Student: The target is UPF0235 protein Dalk_4809, from Desulfobacterales: MMPGLVAEKDGGLVFPIKVLPRSSVNAVVGLQDGALKIKLKAPPVGGAANKMCIQFLAKTLKLPKSSIKILSGETGRSKQIMVRPREEGSKKELARLRKIIEELAV

The starting nanobody, numbered sequentially, is: EVQLVESGGGLVQAGGSLRLFCAASGFTDNDNNYAWLRQAPGKRREWVALISTSGSAYYADSVKDRFTISRDNAKNTVSLQMNSLKPEDTAIYFCARRTDSGSLLWGQGTQVTVSS

Co-folded model of the target and the binder:
Amino acid sequence: MMPGLVAEKDGGLVFPIKVLPRSSVNAVVGLQDGALKIKLKAPPVGGAANKMCIQFLAKTLKLPKSSIKILSGETGRSKQIMVRPREEGSKKELARLRKIIEELAV
Amino acid sequence: EVQLVESGGGLVQAGGSLRLFCAASGFTDNDNNYAWLRQAPGKRREWVALISTSGSAYYADSVKDRFTISRDNAKNTVSLQMNSLKPEDTAIYFCARRTDSGSLLWGQGTQVTVSS
Repeated sequence: MMPGLVAEKDGGLVFPIKVLPRSSVNAVVGLQDGALKIKLKAPPVGGAANKMCIQFLAKTLKLPKSSIKILSGETGRSKQIMVRPREEGSKKELARLRKIIEELAV
Repeated sequence: EVQLVESGGGLVQAGGSLRLFCAASGFTDNDNNYAWLRQAPGKRREWVALISTSGSAYYADSVKDRFTISRDNAKNTVSLQMNSLKPEDTAIYFCARRTDSGSLLWGQGTQVTVSS
């Protein structure tokens, strides 16, 4: 698959993103420097971009927002994201999520 | 208008080689990745190879070490060298990149048929 993009940790998946705020759209625009580049409409102030990021990823991955955490980079544009399956321990759900994340990198 | 046009497909015997080409026109920058996708009869379209803006290449496990993706930014072309071809490589091959809004674009495709 894509080496180094998605790692399995603690029953979830971890992957890096790079956020471009103040965009005209919310969209994943592919891989850049080993991370998923994500355009967000929100301004780069306070928690607005982080809230929009979690909401956007939840919609894209078909997960509840509570299944998505920003592990690092909360104040920066480069972030590490953790997502967890809707059902704990579901290998099928992890495979589905990994496939979607890797396809977004294309 | 933006376009991706694939070429170089054809009929080849198992073990043979083909080189696919993709001409990209209407794009104003080199700030995007390119990918090759393929779709075999009755199957979903799958990712085959990806080349980043910096030239780093990534491959699906099924083609790793047999296929090589490359790009020429001066000519706005992408190529896929396919060696040691197998019947299971038979598919329509598409060159793809994303728009600024995140939509994935691909061309009409080029047929590759590998006979045993």

Tutor: Every structure and binding effect we discuss is a computational prediction, not a measurement.

Student: The first round is L50R. The binder's L50, in CDR2, rests against target M2 and V106. Is it predicted to help, hurt, or be neutral?

Tutor: It hurts badly, and no reliable pose emerges. A charged side chain probably suits this nonpolar patch poorly. The start remains the parent sequence.

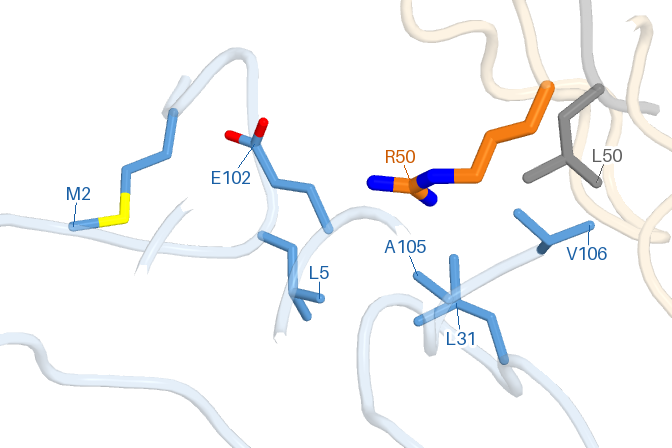
L50R near target M2, L31 and V106, with the old side chain gray, the new one orange and target residues blue. In every panel, a dashed line is a polar contact in that particular model; the discussion ignores those that don't recur across predictions.

Student: Next is Y59L+R98Y+D100E. Y59 in CDR2 grazes target M1. In CDR3, R98 lies against target V29 and hydrogen-bonds to the target backbone at E103, L104 and V106, while D100's backbone bonds to target K39. Might this variant bind more poorly?

Tutor: Yes, far poorer binding is expected, with no dependable pose. Tyrosine probably cannot reproduce arginine's hydrogen bonds, though the other substitutions may share the blame.

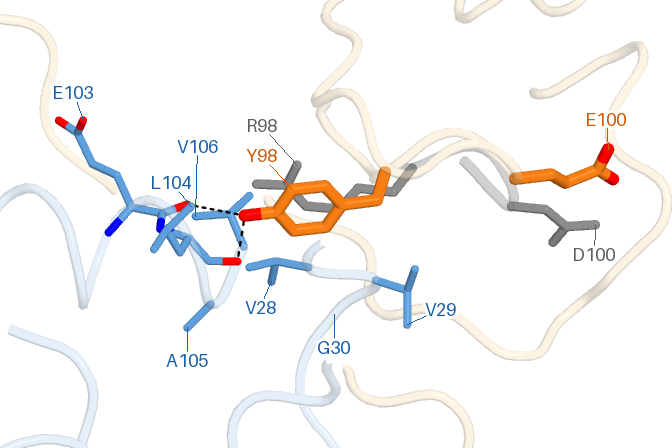
R98Y and D100E, with target V29, E103, L104 and V106.

Student: D100K+S101A+L104F is all CDR3. D100 bonds to target K39, S101 brushes target V25 and A27, and binder L104 skims target V106. What is the expected affinity change?

Tutor: A decrease. K100 and A101 make no lasting contact. Binder F104, N33 and A35 meet target V106, but W47 leaves it, and R98 loses target V29 and E103. The interface seems to shift unfavorably, with no single cause isolated.

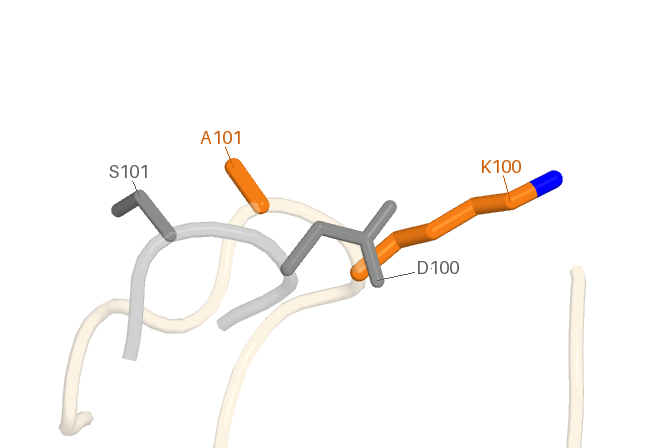
D100K and S101A, with the old binder laid onto the new pose and no target residue close enough to draw.

Student: L50W+Y58F+R98I changes L50, against target M2 and V106; Y58 in CDR2, against target L31; and R98, bonded to the target backbone. Would you predict a stronger or weaker binder?

Tutor: Much weaker, with no convincing placement. Isoleucine's side chain cannot hydrogen-bond, and tryptophan may crowd its neighbors, but their effects cannot be separated.

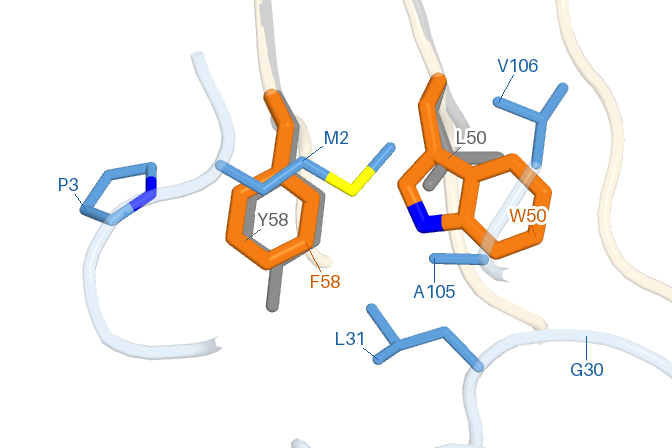
L50W and Y58F laid onto the earlier pose, near target M2, L31 and V106.

Student: S103 in CDR3 has no stable target contact. How do the predictions rate S103R: helpful, harmful, or neutral?

Tutor: Neutral. Binder Y58 picks up target M2, but the arginine finds no steady partner, which may be why it matters little. It is not kept.

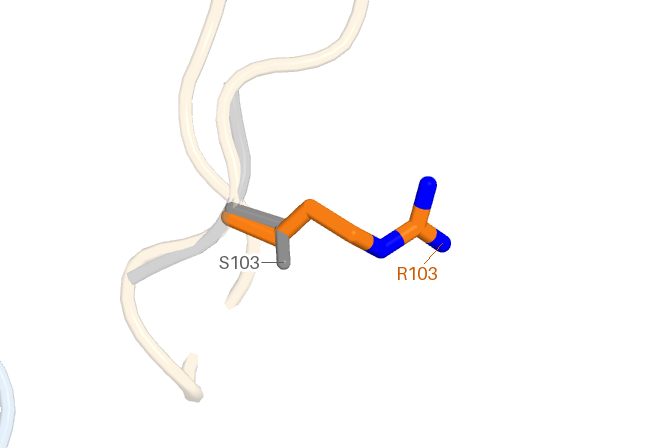
S103R, with no target residue close enough to draw.

Student: S52 in CDR2 also lacks a stable contact. Might S52T be expected to bind more poorly?

Tutor: No, it should bind better, and it becomes the parent sequence. T52 still has no steady contact, while target M2 trades binder L50 for Y58. Threonine's extra methyl may adjust the loop, but the contacts don't clearly explain the gain.

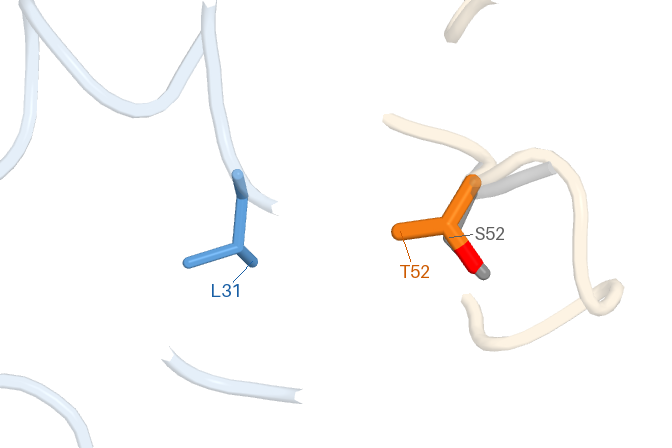
S52T, with target L31.

Student: Now R98N+S101D+G102D, in CDR3. R98 meets target V29 and the backbone of target E103 and V106. S101 grazes target V25 and A27, and G102 grazes target A27 through V29. What affinity change is expected?

Tutor: A large decrease, with no trustworthy pose. Asparagine probably lacks arginine's reach, and the aspartates may be costly beside a nonpolar strand.

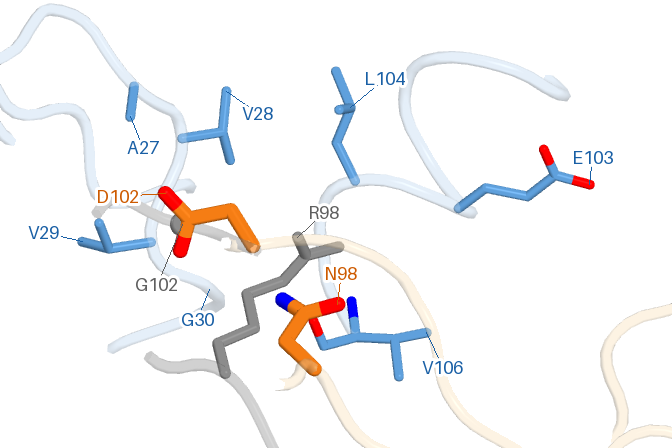
R98N and G102D, with target A27, V29, E103 and V106.

Student: R98G alone removes the side chain spanning target V29, E103 and V106. Would you call the modelled result stronger or weaker?

Tutor: Weaker. G98 only skims target V106. Binder N33 and A35 gain contact with that valine, while W47 loses it and Y58 loses target M2. This isolates the arginine's value, which likely comes from combining packing with hydrogen bonds to backbone oxygens.

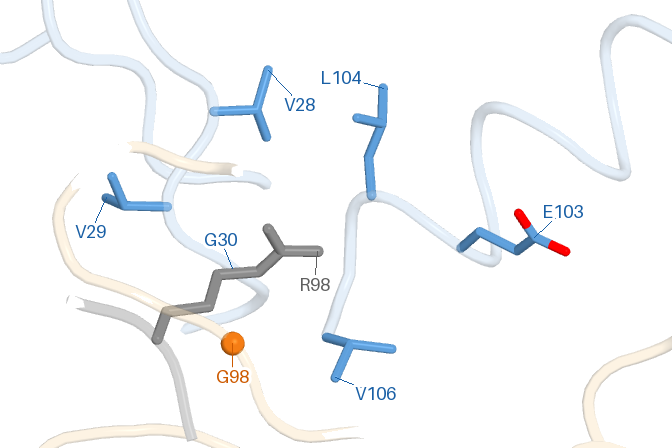
R98G, with target V29, E103, L104 and V106.

Student: In L50P+R98K+G102N, L50 starts against target V106, R98 bonded to target E103 and V106, and G102 just reaching target A27 through V29. Is it predicted to help, hurt, or be neutral?

Tutor: It hurts greatly, leaving no reliable pose. Lysine keeps the charge but lacks arginine's spread of hydrogen-bond donors, proline may distort the backbone, and the loop may need glycine's flexibility. Any could contribute.

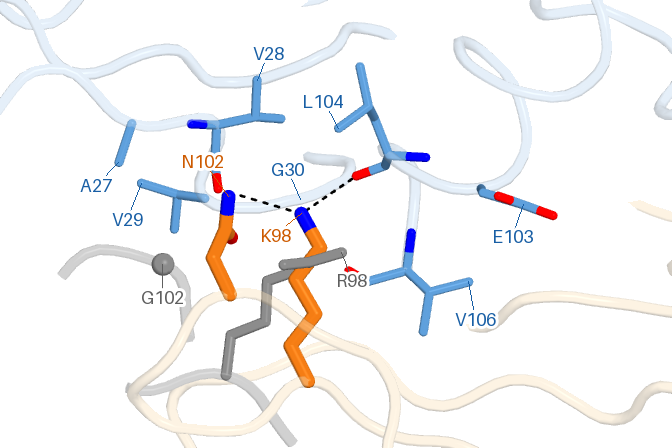
R98K and G102N, with target A27, V29, E103 and V106.

Student: L50I+Y58S+Y59N is all CDR2. L50 contacts target V106, Y58 covers target M2 and L31, and Y59 brushes target M1. Might it bind more poorly?

Tutor: Yes, much poorer binding is expected. I50 meets target M2, A105 and V106, but S58 only grazes target P3 and N59 has no steady partner. Despite gains elsewhere, W47, R98 and D100 lose target V106, V29 and K39, respectively. Removing Y58's ring is a plausible cause, though not isolated.

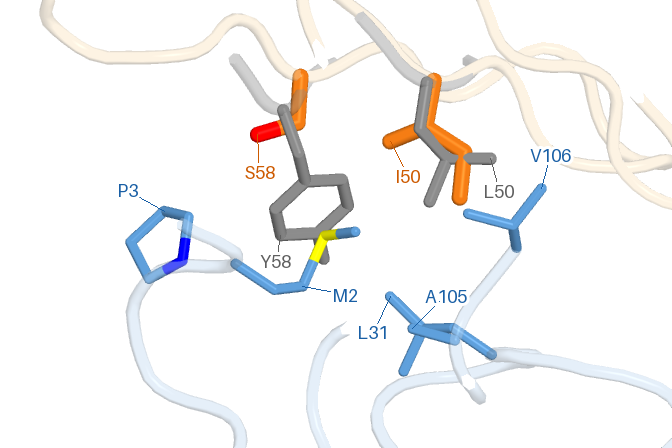
L50I and Y58S, with target M2, P3, L31 and V106.

Student: For L50I+T52I+L104T, binder L50 presses on target V106, binder L104 skims it, and T52 has no stable contact. What is the expected affinity change?

Tutor: A large decrease, without a credible pose. Reshaping positions 50 and 52 together may crowd CDR2, but there are no contacts to confirm that.

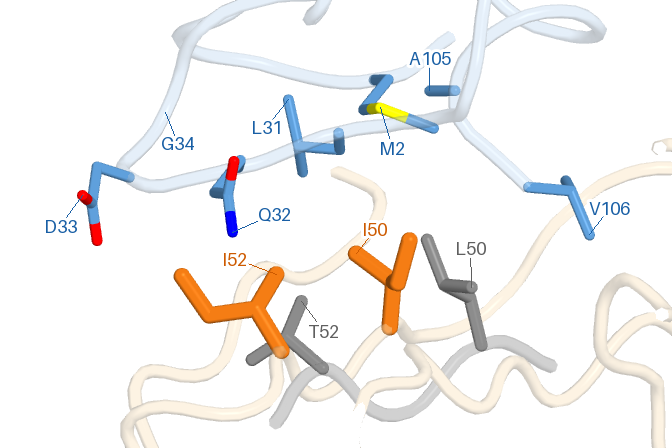
L50I and T52I, with target M2, L31, D33 and V106.

Student: S101 lightly touches target V25 and A27. With S101N, would you predict a stronger or weaker binder?

Tutor: Neither; it is comparable. The longer asparagine settles against target V25, apparently too small a gain to matter. The parent sequence stays.

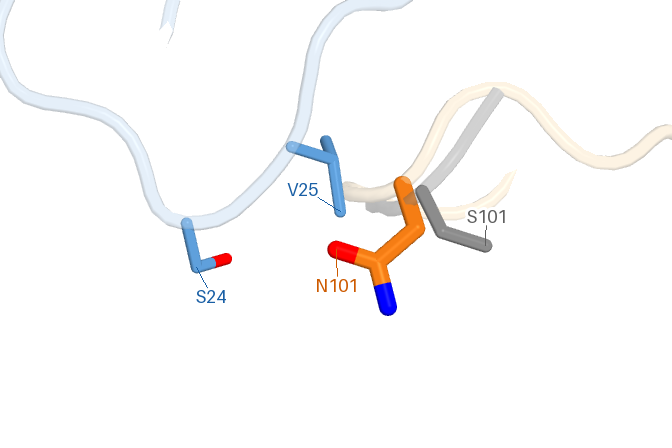
S101N, with target S24 and V25.

Student: Next is N33A+Y59V+D100F. N33 in CDR1 hydrogen-bonds to target L31's backbone, Y59 grazes target M1, and D100 bonds to target K39. Is the prediction helpful, harmful, or neutral?

Tutor: Very harmful, with no dependable placement. Alanine removes N33's hydrogen-bonding amide, and phenylalanine may disturb CDR3, though the blame cannot be divided.

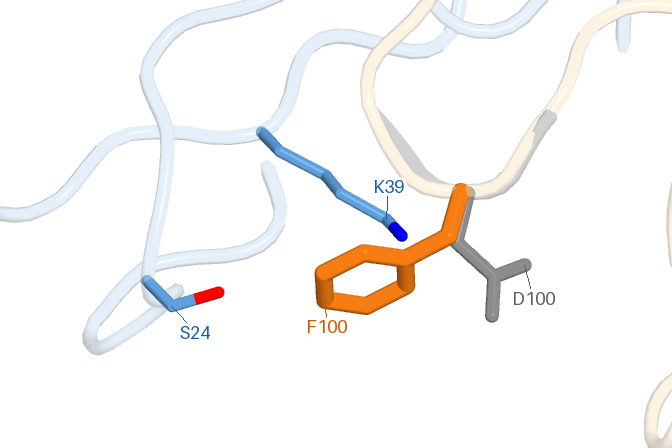
D100F, with target S24 and K39.

Student: In Y34M+S56R+S101N, Y34 in CDR1 and S56 in CDR2 start without stable contacts, and S101 brushes target V25 and A27. Might this be expected to bind more poorly?

Tutor: No, it should bind better, and all three substitutions enter the parent sequence. N101 rests on target V25, while M34 and R56 make no lasting contact. Since S101N alone is neutral, the gain seems to need at least one of the others, for reasons the contacts don't reveal.

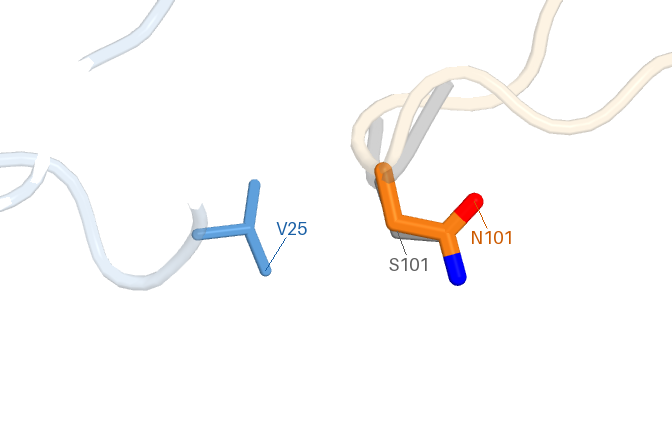
S101N, with target V25.

Student: D100 hydrogen-bonds through its backbone to target K39. What affinity change is expected for D100S?

Tutor: None to speak of. Serine keeps the same backbone bond, suggesting that the negative charge is dispensable. The parent sequence retains D100.

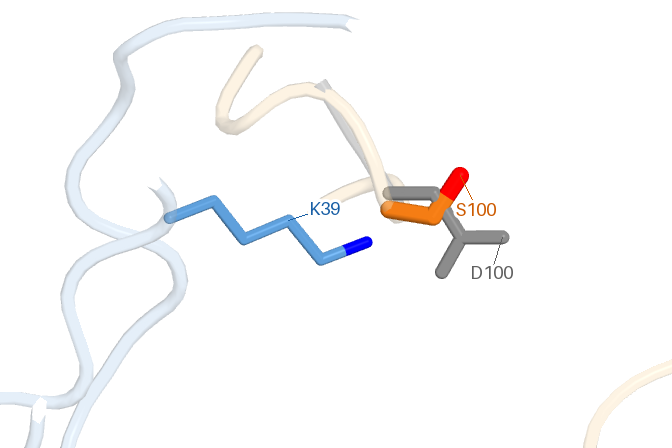
D100S, with target K39.

Student: For Y59W+N101D+L104F, Y59 grazes target M1, N101 rests on target V25, and binder L104 skims target V106. Would the modelled binder be stronger or weaker?

Tutor: Neither, so it is not kept. W59 forms a backbone-to-backbone hydrogen bond with target M1, F104 presses on target V106, and R98 bonds to target L104's backbone. D101 only brushes target V25 and A27. These changes may cancel, or each may matter little.

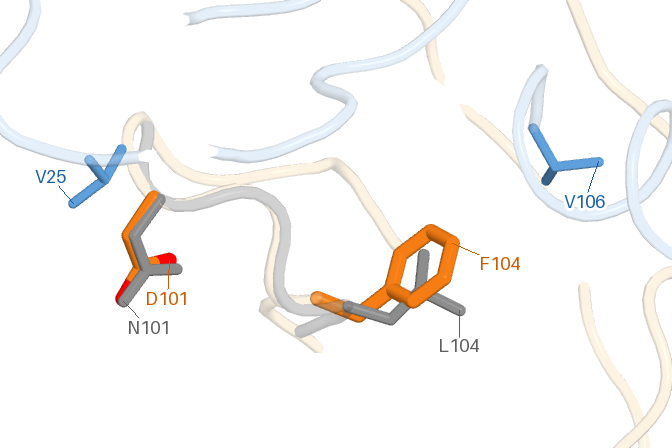
N101D and L104F, with target V25 and V106.

Student: Now N33D+Y58K+T99L. N33 bonds to target L31's backbone, Y58 covers target M2 and L31, and T99 in CDR3 grazes target V29. Is it predicted to help, hurt, or be neutral?

Tutor: It hurts severely, and no reliable pose appears. Aspartate lacks asparagine's side-chain donor, and lysine puts a charge where a ring meets nonpolar residues. Either could contribute, as could T99L.

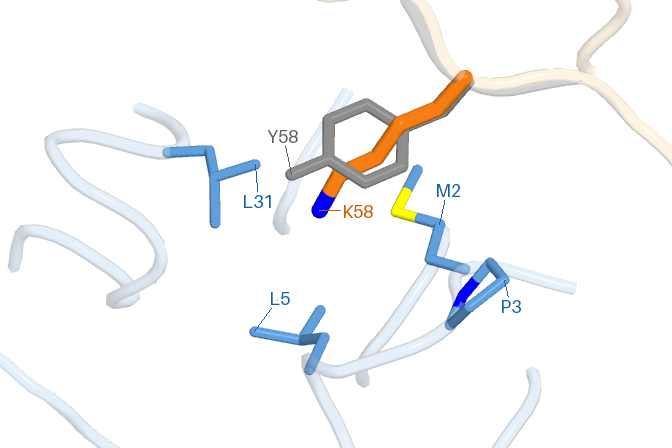
Y58K laid onto the earlier pose, near target M2, P3, L5 and L31.

Student: Binder L104 just reaches target V106. Might L104F alone be expected to bind more poorly?

Tutor: No, binding should be similar. The ring sits against target V106, and R98 gains a bond to target L104's backbone. Extra bulk here seems tolerated but unrewarded, and the parent sequence stays.

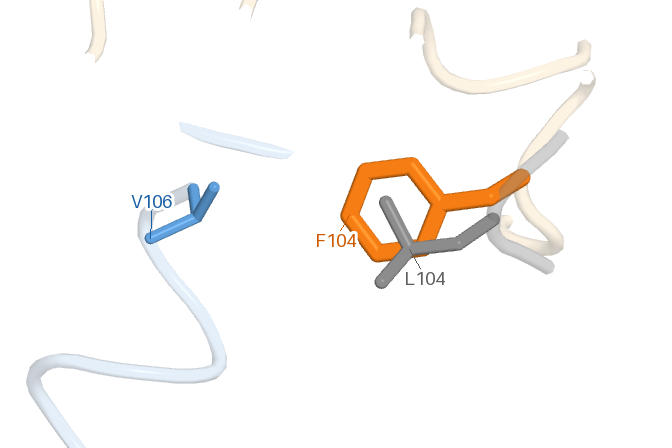
L104F, with target V106.

Student: Which design comes out best overall?

Tutor: The one carrying Y34M+S52T+S56R+S101N: EVQLVESGGGLVQAGGSLRLFCAASGFTDNDNNMAWLRQAPGKRREWVALITTSGRAYYADSVKDRFTISRDNAKNTVSLQMNSLKPEDTAIYFCARRTDNGSLLWGQGTQVTVSS

It is predicted to bind far better than the start, with moderate confidence in the modelled interface.

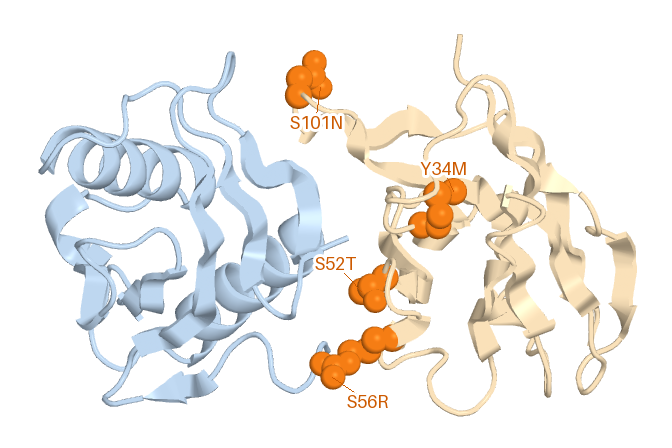
The final complex, with the target pale blue, the binder pale orange and side chains that differ from the start as orange spheres.

Student: So what does this target want from a binder?

Tutor: The predictions favor nonpolar packing combined with hydrogen bonds to the target's backbone. The clearest case is arginine at binder position 98, which lies against target V29 and bonds to target E103 and V106. Aromatic or aliphatic side chains at binder W47, L50 and Y58 cover target M2, L31 and V106, while the binder's polar N33 and D61 bond to the backbone of target L31 and M1. W47 and D61 are untested, and N33 and Y58 change only alongside other substitutions, so their importance is inferred.

The predictions also favor threonine at binder position 52, and M34, R56 and N101 as a group, although only N101 steadily touches the target. Position 100 reaches target K39 through its backbone and accepts aspartate or serine. The things to avoid are replacing R98, putting arginine at position 50 and, less certainly, removing the ring at 58 or the amide at 33.